A cysteine sits on a loop of the DUF636 domain protein from Eurotiales, with two more cysteines close by in the chain. It was part of the surface covered by a 94-residue minibinder, which was then mutated, each mutant being built on the best design so far, the parent. All structures and binding outcomes here were computed, not measured.

The target: MSAKTCMGACLCGKLKYRIDLSPDQPLPKLVICHCISCKRYTGSAYSSNIIVPQSAFTFTSGEPKLFMDDTDAGPKLRRQFCGDCGSPITSEPNQSPDLIVIKSGTLYDRDLFTEVGAEIYCSRKDKFLDNLSGAHPRMEKGTE

The starting binder: GDDDEDEDDIEDGFEQVFVQKGNKLYLFLFYYKYDKKKKKTQNATAYVYAIDLDKDDFGFKKLDFEIKGFSPKELEEMLENNPKEIIEETEKSQ

Predicted starting complex, target first:
């Protein structure tokens, strides 16, 4: 019956946030992005994201650093990140200021976010991703 | 007393539906208020956002179109069965 709160932080822990959900609403769905900007911002083969209303998102500790990033989608896309450790947190479209895109790898309970709602810019998907289910070694530490 | 009690029994929530049509991704974001006393959703409104999938990045543009009178589940079913009509109405409003 109580509200759900999803929390996250940057790598160094200085910048923290929360996302407020009602107890009966489903968790936000993941959006996987293969665009070049997401790869560069996250330093990864793709970004994994959730999209929520700005009104649900609050920075709770620290001060984010802001990067004004022009894109083909519009005049500016704002990105907020930790200025100390570089962890990317948000992508905030200028033409939809009531939305905020959160890099889901920064969530504490990220394993709870299992449903993919969309995979976008798939024509830019790195080819190696097609081989992750292949015969390469898979290493797993024991649970003890 | 005042009507502040009624506001305290209301919870805010949101749900989302993603639909790809052509070279665009549409996000339908449903805002609802839930009345705990009546166990009933009220003031449900959906807003629609789109991005152009031949661009780069999360450049969502909010469309000038609102959807009222449907629950998120009802609209998800409508979009699964007949997405073209709903998206065409959204685009006509632009």
């Amino acid at each position: 019956m109580s509200a759900k709160t999803c929390m996250g932080a940057c790598l160094c822990g200085k910048l923290k946030y929360r996302i407020d959900l009602s107890p009966d609403q489903p968790l936000p769905k993941l959006v996987i992005c293969h665009c070049i900007s997401c790869k560069r911002y996250t330093g990864s083969a793709y970004s994994s994201n959730i999209i929520v209303p700005q009104s649900a998102f609050t920075f709770t500790s620290g001060e984010p650093k802001l990067f004004m990033d022009d894109t083909d989608a519009g005049p500016k896309l704002r990105r907020q990140f930790c200025g100390d450790c570089g962890s990317p947190i948000t992508s905030e479209p200028n033409q939809s200021p009531d939305l905020i895109v959160i890099k889901s790898g920064t969530l504490y309970d990220r394993d709870l976010f299992t449903e993919v709602g969309a995979e976008i810019y798939c024509s830019r998907k790195d080819k190696f991703l097609d081989n992750l289910s292949g015969a390469h070694p898979r290493m797993e530490k024991g649970t003890e | 007393g005042d009507d502040d009690e009624d506001e305290d029994d209301i919870e805010d929530g949101f749900e989302q539906v993603f639909v790809q049509k052509g070279n665009k991704l549409y996000l339908f974001l449903f805002y609802y208020k839930y009345d705990k006393k009546k166990k009933k959703t009220q003031n449900a409104t959906a807003y629609v956002y789109a991005i152009d999938l031949d661009k780069d990045d999360f450049g969502f543009k909010k469309l000038d179109f609102e959807i009222k009178g449907f629950s998120p589940k009802e609209l998800e079913e409508m979009l699964e069965n007949n997405p073209k009509e709903i998206i065409e109405e959204t685009e006509k409003s632009q």

The first mutant, p.Asp56Leu, was predicted to be a worse binder than the parent. Asp56, on a binder loop, had rested against target Cys35 and hydrogen-bonded to Ser37 and the backbone of Ile36 and Ser37. Leucine's side chain cannot make such bonds, and it only grazed target Lys76 and Tyr121.

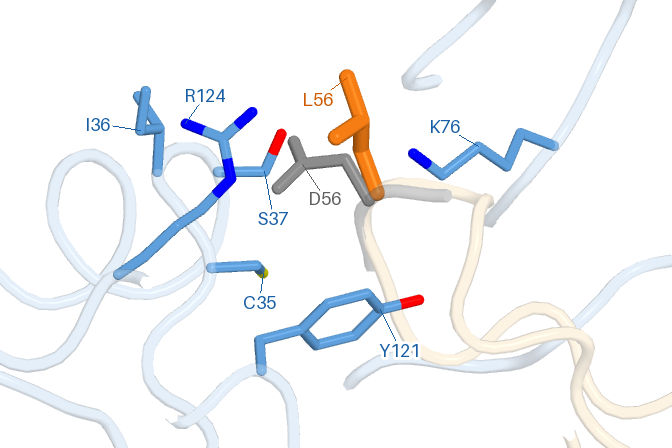
Mutation p.Asp56Leu near target Cys35, Ile36 and Ser37, with the old side chain gray, the new one orange and target residues blue. Each close-up shows one of several predicted models, with close polar atoms joined by dashes; the description keeps to bonds found in a majority of the models.

Mutation p.Asp56Ser likely disfavored complex formation. Serine is polar, but it is shorter and uncharged, and it merely brushed target Cys35 and Ser37. Binder Lys62 also lost its backbone bond to target Gln95. Polarity alone apparently could not replace the carboxylate.

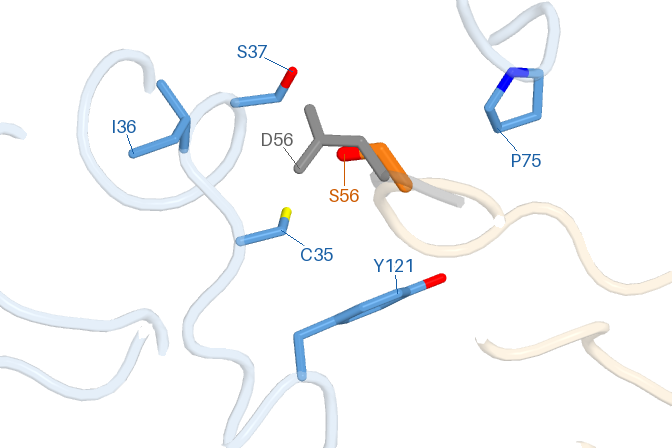
Mutation p.Asp56Ser beside target Cys35, Ile36 and Ser37.

With p.Phe58Leu/p.Phe60Ala/p.Lys62Asn applied, predicted binding was greatly reduced, and no reliable complex emerged. In the parent's loop, Phe58 had filled a pocket of target Val31, Cys33, Cys38, Asn49, Val101 and Ile120. Phe60 had covered target Ile51 and Leu99, and Lys62 had paired with Asp98. Two rings and a charge went together, so none could be blamed alone.

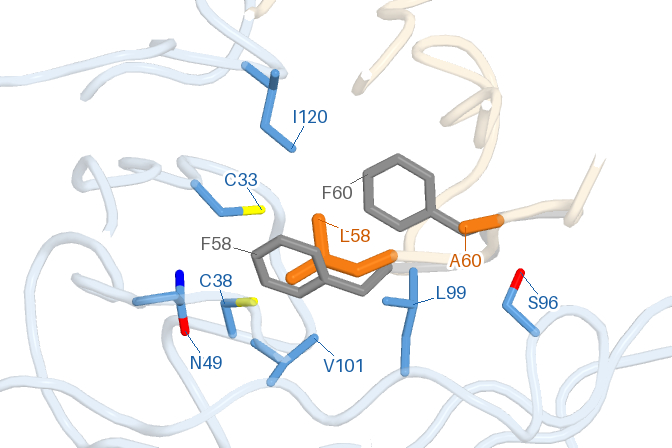
Mutations p.Phe58Leu and p.Phe60Ala among target Cys33, Cys38, Leu99, Val101 and Ile120.

With p.Asp52Trp, the binder's modelled hold on the target loosened. Asp52, on the fourth strand, had scarcely reached target Tyr121, and tryptophan found no stable partner. Binder Phe60 gained some packing, but Asp56 lost its contact with target Cys35 and a hydrogen bond to Ser37, suggesting that the bulky ring disturbed the neighboring loop.

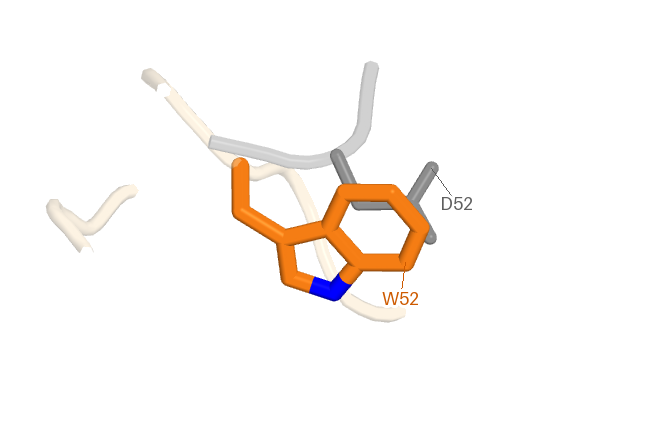
Mutation p.Asp52Trp, with no target residue near enough to draw.

The p.Asp56Ile variant was predicted to bind far worse than the parent and could not be placed on the target with confidence. Like leucine and serine, isoleucine lacks the carboxylate that had engaged the backbone of target Ile36 and Ser37.

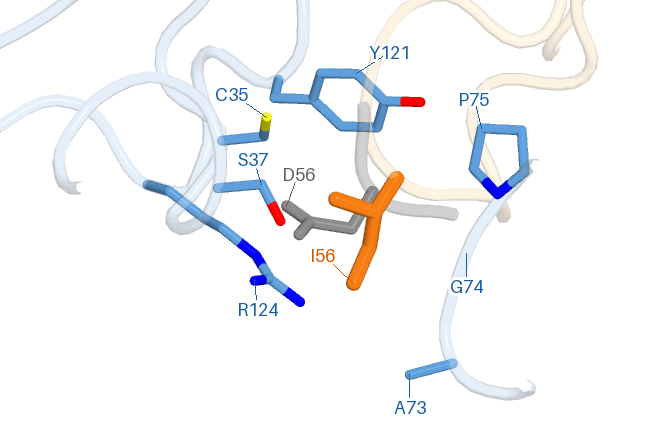
Mutation p.Asp56Ile near target Cys35, Ser37 and Tyr121.

In the model, p.Glu11Asp/p.Leu27Ile/p.Asp56Pro strongly disfavored complex formation, leaving no dependable arrangement to inspect. Binder Glu11, on the first strand, had touched target Pro23, and Leu27, on the second, had touched Leu99. Losing Asp56 again was a plausible cause, though the other mutations may have contributed.

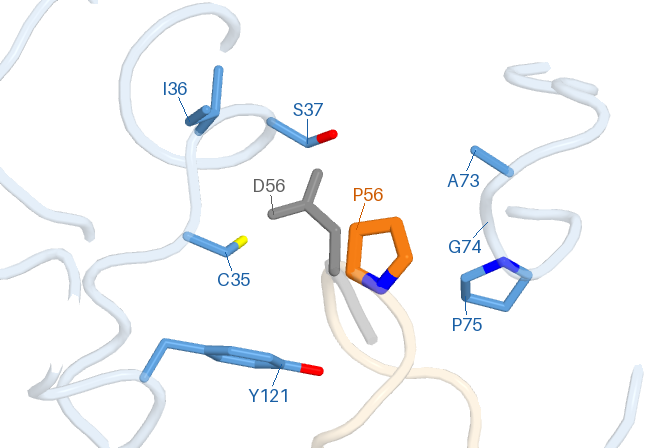
Mutation p.Asp56Pro near target Cys35, Ile36 and Ser37.

With p.Asp57Leu in the binder loop, binding was computed to be reduced. Asp57 had lain against target Ser37 and Leu77 and formed a salt bridge with Arg79, despite the like charge of nearby Asp69. Leucine kept the backbone bond to target Tyr121 and leaned on Pro75 instead, while binder Asp56 and Phe60 lost contacts too.

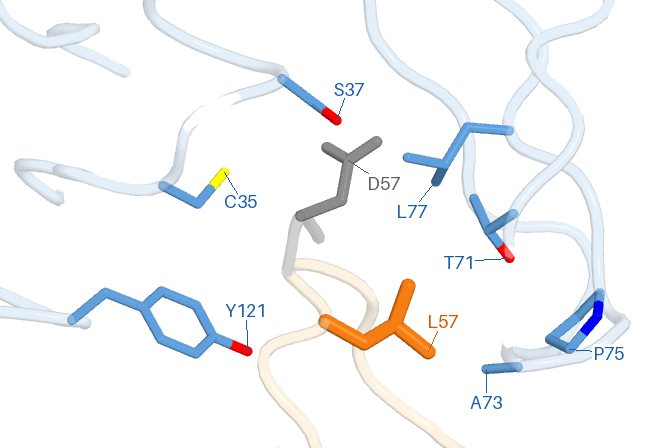
Mutation p.Asp57Leu among target Ser37, Pro75, Leu77 and Tyr121.

Mutation p.Asp57Ala loosened the predicted hold. Alanine made the same contacts as leucine, with target Pro75 and Tyr121, without the losses elsewhere. Since small and large replacements both suffered, the missing salt bridge to Arg79 seemed a likelier explanation than size.

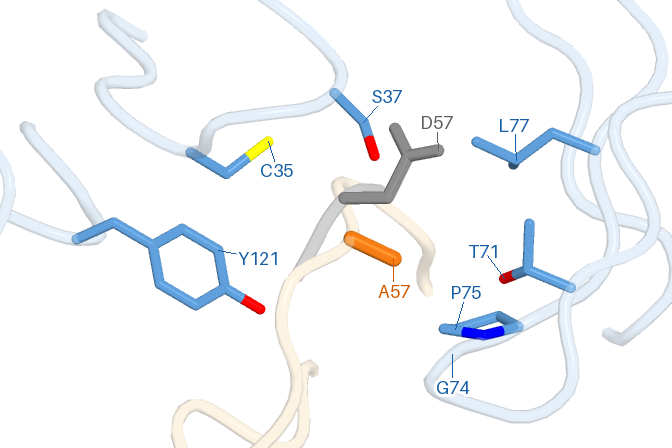
Mutation p.Asp57Ala among target Ser37, Pro75, Leu77 and Tyr121.

The p.Glu15Arg variant was predicted to be a better binder than the parent. On the first strand, Glu15 had only rested on target Pro26. Arginine kept that contact and added a salt bridge and a hydrogen bond to target Asp24, which binder Tyr32 now engaged as well. A positive charge evidently suited this acidic spot, and the mutant became the parent.

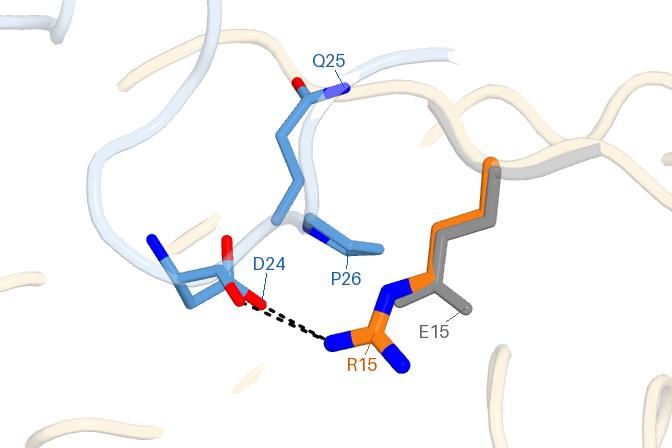
Mutation p.Glu15Arg beside target Asp24, Gln25 and Pro26.

Mutant p.Glu11Gln/p.Tyr49Asp/p.Phe60Ser likely disfavored the complex by a wide margin. Gln11 found the backbone of target Leu21 but left Pro23. Tyr49, on the fourth strand, had packed against target Ser96, Asp98 and Leu99 and hydrogen-bonded to Asp98, whereas aspartate made no lasting contact. Ser60 touched only target Ser96, abandoning Ile51 and Leu99. Uncovering this greasy patch may have been costly, although no mutation was isolated.

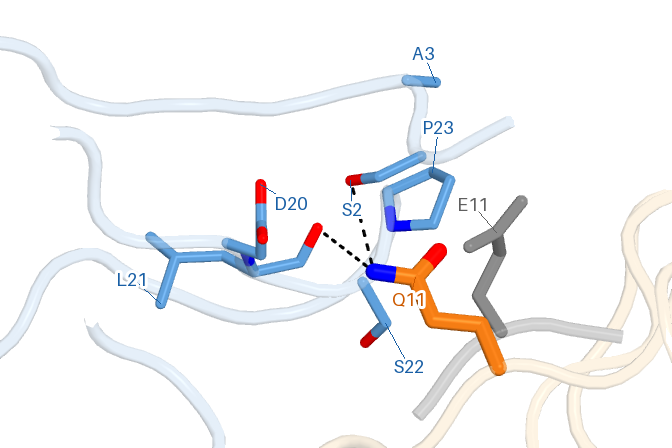
Mutation p.Glu11Gln near target Leu21, Ser22 and Pro23.

With p.Gln16Ser applied, modelled binding was sharply reduced. From the first strand, Gln16 had lain on target Pro28 and hydrogen-bonded to the backbone of Lys29 and Ile51. Serine, probably too short for that span, kept none of this, and binder Phe14 lost its grip on target Gln25.

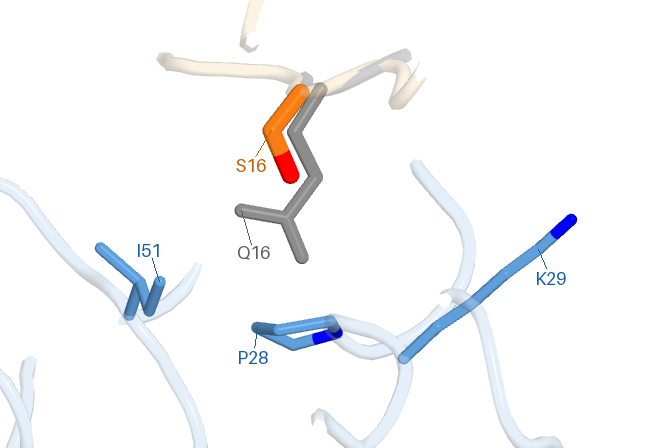
Mutation p.Gln16Ser beside target Pro28, Lys29 and Ile51.

With p.Ile51Leu/p.Phe58Met/p.Gly59Asp, the predicted hold tightened. Binder Leu51, on the fourth strand, settled against target Tyr121, which isoleucine had only skimmed. Flexible, hydrophobic Met58 touched the same pocket residues as phenylalanine. Where glycine had made no steady contact, Asp59 met target Lys76 and Leu77 and hydrogen-bonded to Gln95. The credit could not be divided, and all three mutations passed into the new parent.

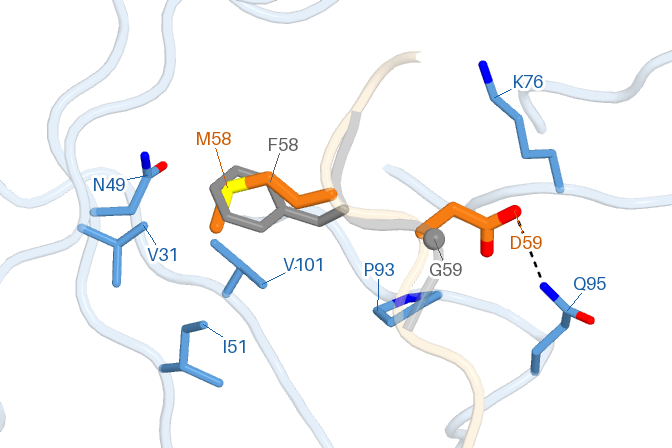
Mutations p.Phe58Met and p.Gly59Asp among target Val31, Asn49, Lys76, Gln95 and Val101.

The p.Gln16Ser/p.Asp54Thr/p.Asp57Gly variant was expected to bind worse than that parent. Ser16 again made no stable contact, and loop residue 54 barely reached target Arg124 in either form. Gly57 kept the backbone bond to target Tyr121 but gave up its packing and the salt bridges Asp57 now made with both Lys76 and Arg79.

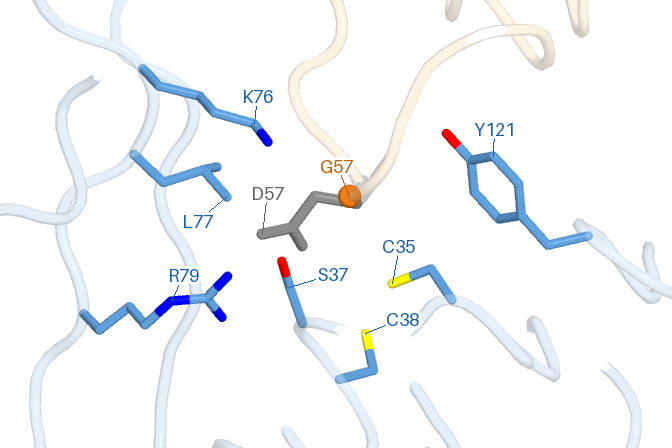
Mutation p.Asp57Gly near target Lys76, Leu77, Arg79 and Tyr121.

On its own, p.Gln16Ser likely disfavored complex formation in this parent too, though less severely than before. The bonds to target Lys29 and Ile51 vanished, as did those from binder Phe14 to Gln25 and Arg15 to the Asp24 backbone. Glutamine seemed to help position its whole strand.

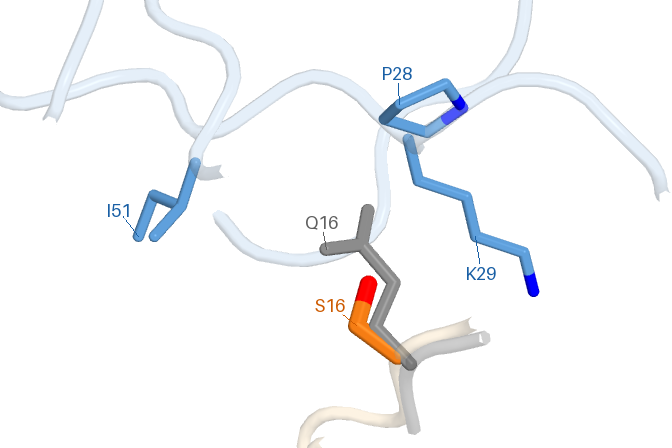
Mutation p.Gln16Ser with target Pro28, Lys29 and Ile51.

With p.Asp12Pro/p.Thr41Ser/p.Ser71Thr, predicted binding was roughly maintained. Binder residue 12, on the first strand, still only grazed target Leu21, Ser22 and Gln25, and residue 71 made no steady contact. Ser41, on the third strand, gained a hydrogen bond to target Asp24, but the set brought no clear benefit and was not kept.

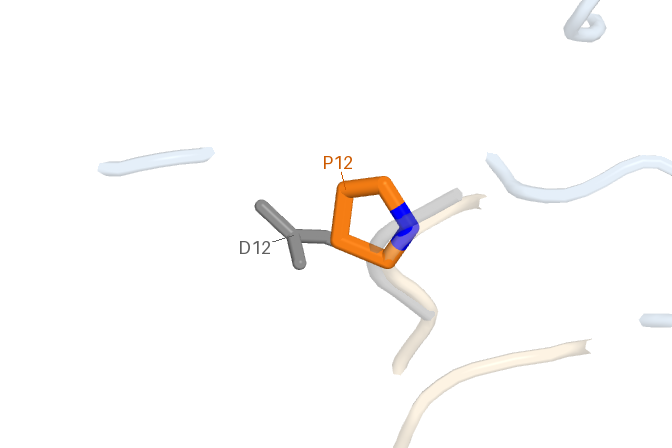
Mutation p.Asp12Pro, with no target residue within drawing distance.

With p.Lys55Gly, the modelled hold was essentially unchanged. This loop residue bonded to target Arg124 through its backbone, which glycine could do too. Binder Asp56 lost its bonds to the backbone of target Ile36 and Ser37 but gained a salt bridge with Lys76, perhaps in compensation. The parent stayed.

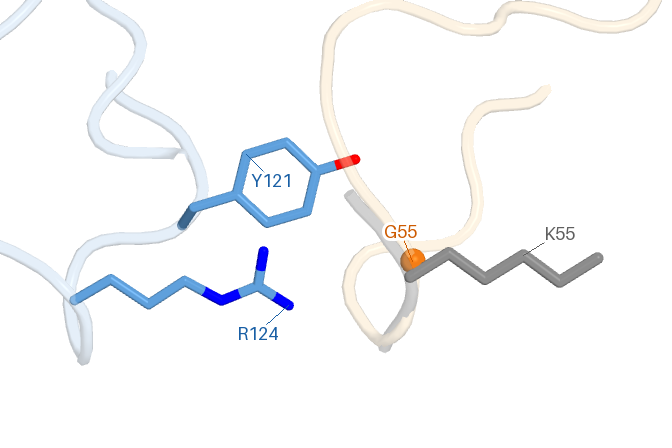
Mutation p.Lys55Gly beside target Tyr121 and Arg124.

The p.Tyr34Lys/p.Leu51Phe/p.Lys61Thr variant was predicted to be a far worse binder. On the second strand, Lys34 traded tyrosine's packing on target Pro23 and Asp24 for a salt bridge with Asp24, while binder Arg15 and Tyr32 lost their own salt bridge and hydrogen bond to it. Phe51 still touched target Tyr121, and Thr61 kept Gln95 but lost the backbone bond to Ser96. Competition for Asp24 may have mattered, but the contacts did not single out a cause.

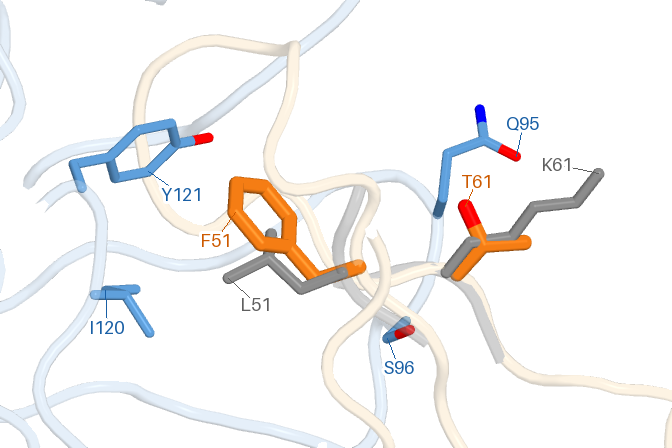
Mutations p.Lys61Thr and p.Leu51Phe near target Gln95, Ser96, Ile120 and Tyr121.

Mutation p.Lys36Leu likely left complex formation about the same. On its binder loop, leucine kept lysine's contact with target Pro23 and dropped the hydrogen bond to Ser2, which was apparently dispensable. It was not carried forward.

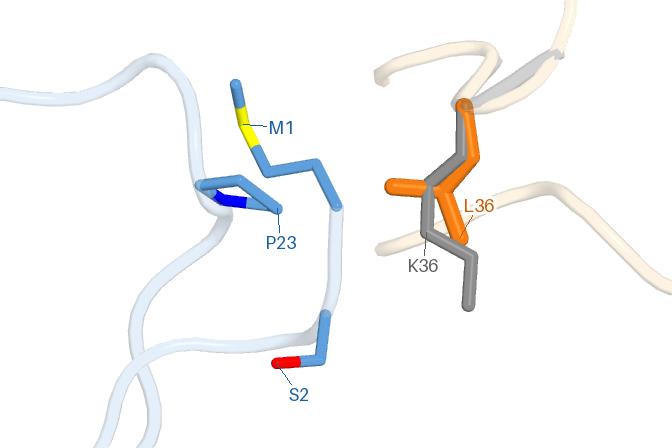
Mutation p.Lys36Leu near target Met1, Ser2 and Pro23.

The best design overall was p.Glu15Arg/p.Ile51Leu/p.Phe58Met/p.Gly59Asp, with a confidently modelled interface and far better predicted binding than the start.

Its sequence: GDDDEDEDDIEDGFRQVFVQKGNKLYLFLFYYKYDKKKKKTQNATAYVYALDLDKDDMDFKKLDFEIKGFSPKELEEMLENNPKEIIEETEKSQ

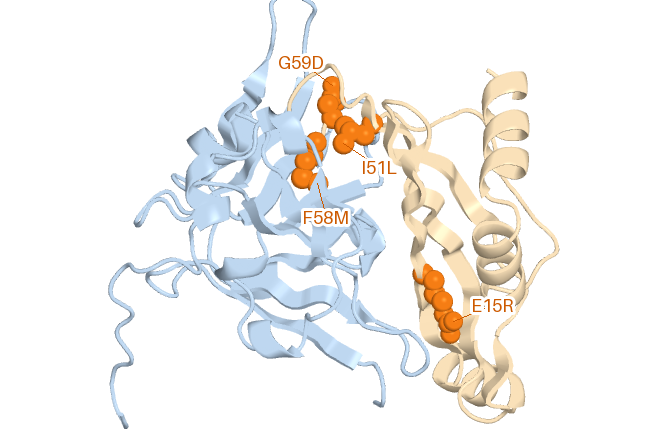
The final complex, with the target pale blue, the binder pale orange and the side chains that differ from the start as orange spheres.

For this target, the predictions favored a binder with polar anchors around a hydrophobic center. On the first strand, that meant arginine at 15 for target Asp24 and glutamine at 16 to reach the backbone of Lys29 and Ile51. In the loop, it meant aspartate at 56 beside target Cys35 and Ser37, and another at 57 facing Lys76 and Arg79. Methionine or phenylalanine at 58 filled the pocket, and Leu51 and Asp59 were favored as a set with Met58. Binder Phe14 and Phe18 supplied broad packing but were never varied.

The predictions argued against uncharged replacements at 56 or 57, a short side chain at 16 and tryptophan at 52. Less certainly, because the mutations came in groups, they argued against removing the rings of binder Tyr34, Tyr49 and Phe60. Positions 12, 36, 41, 55 and 71 tolerated the replacements tried, with no clear predicted gain.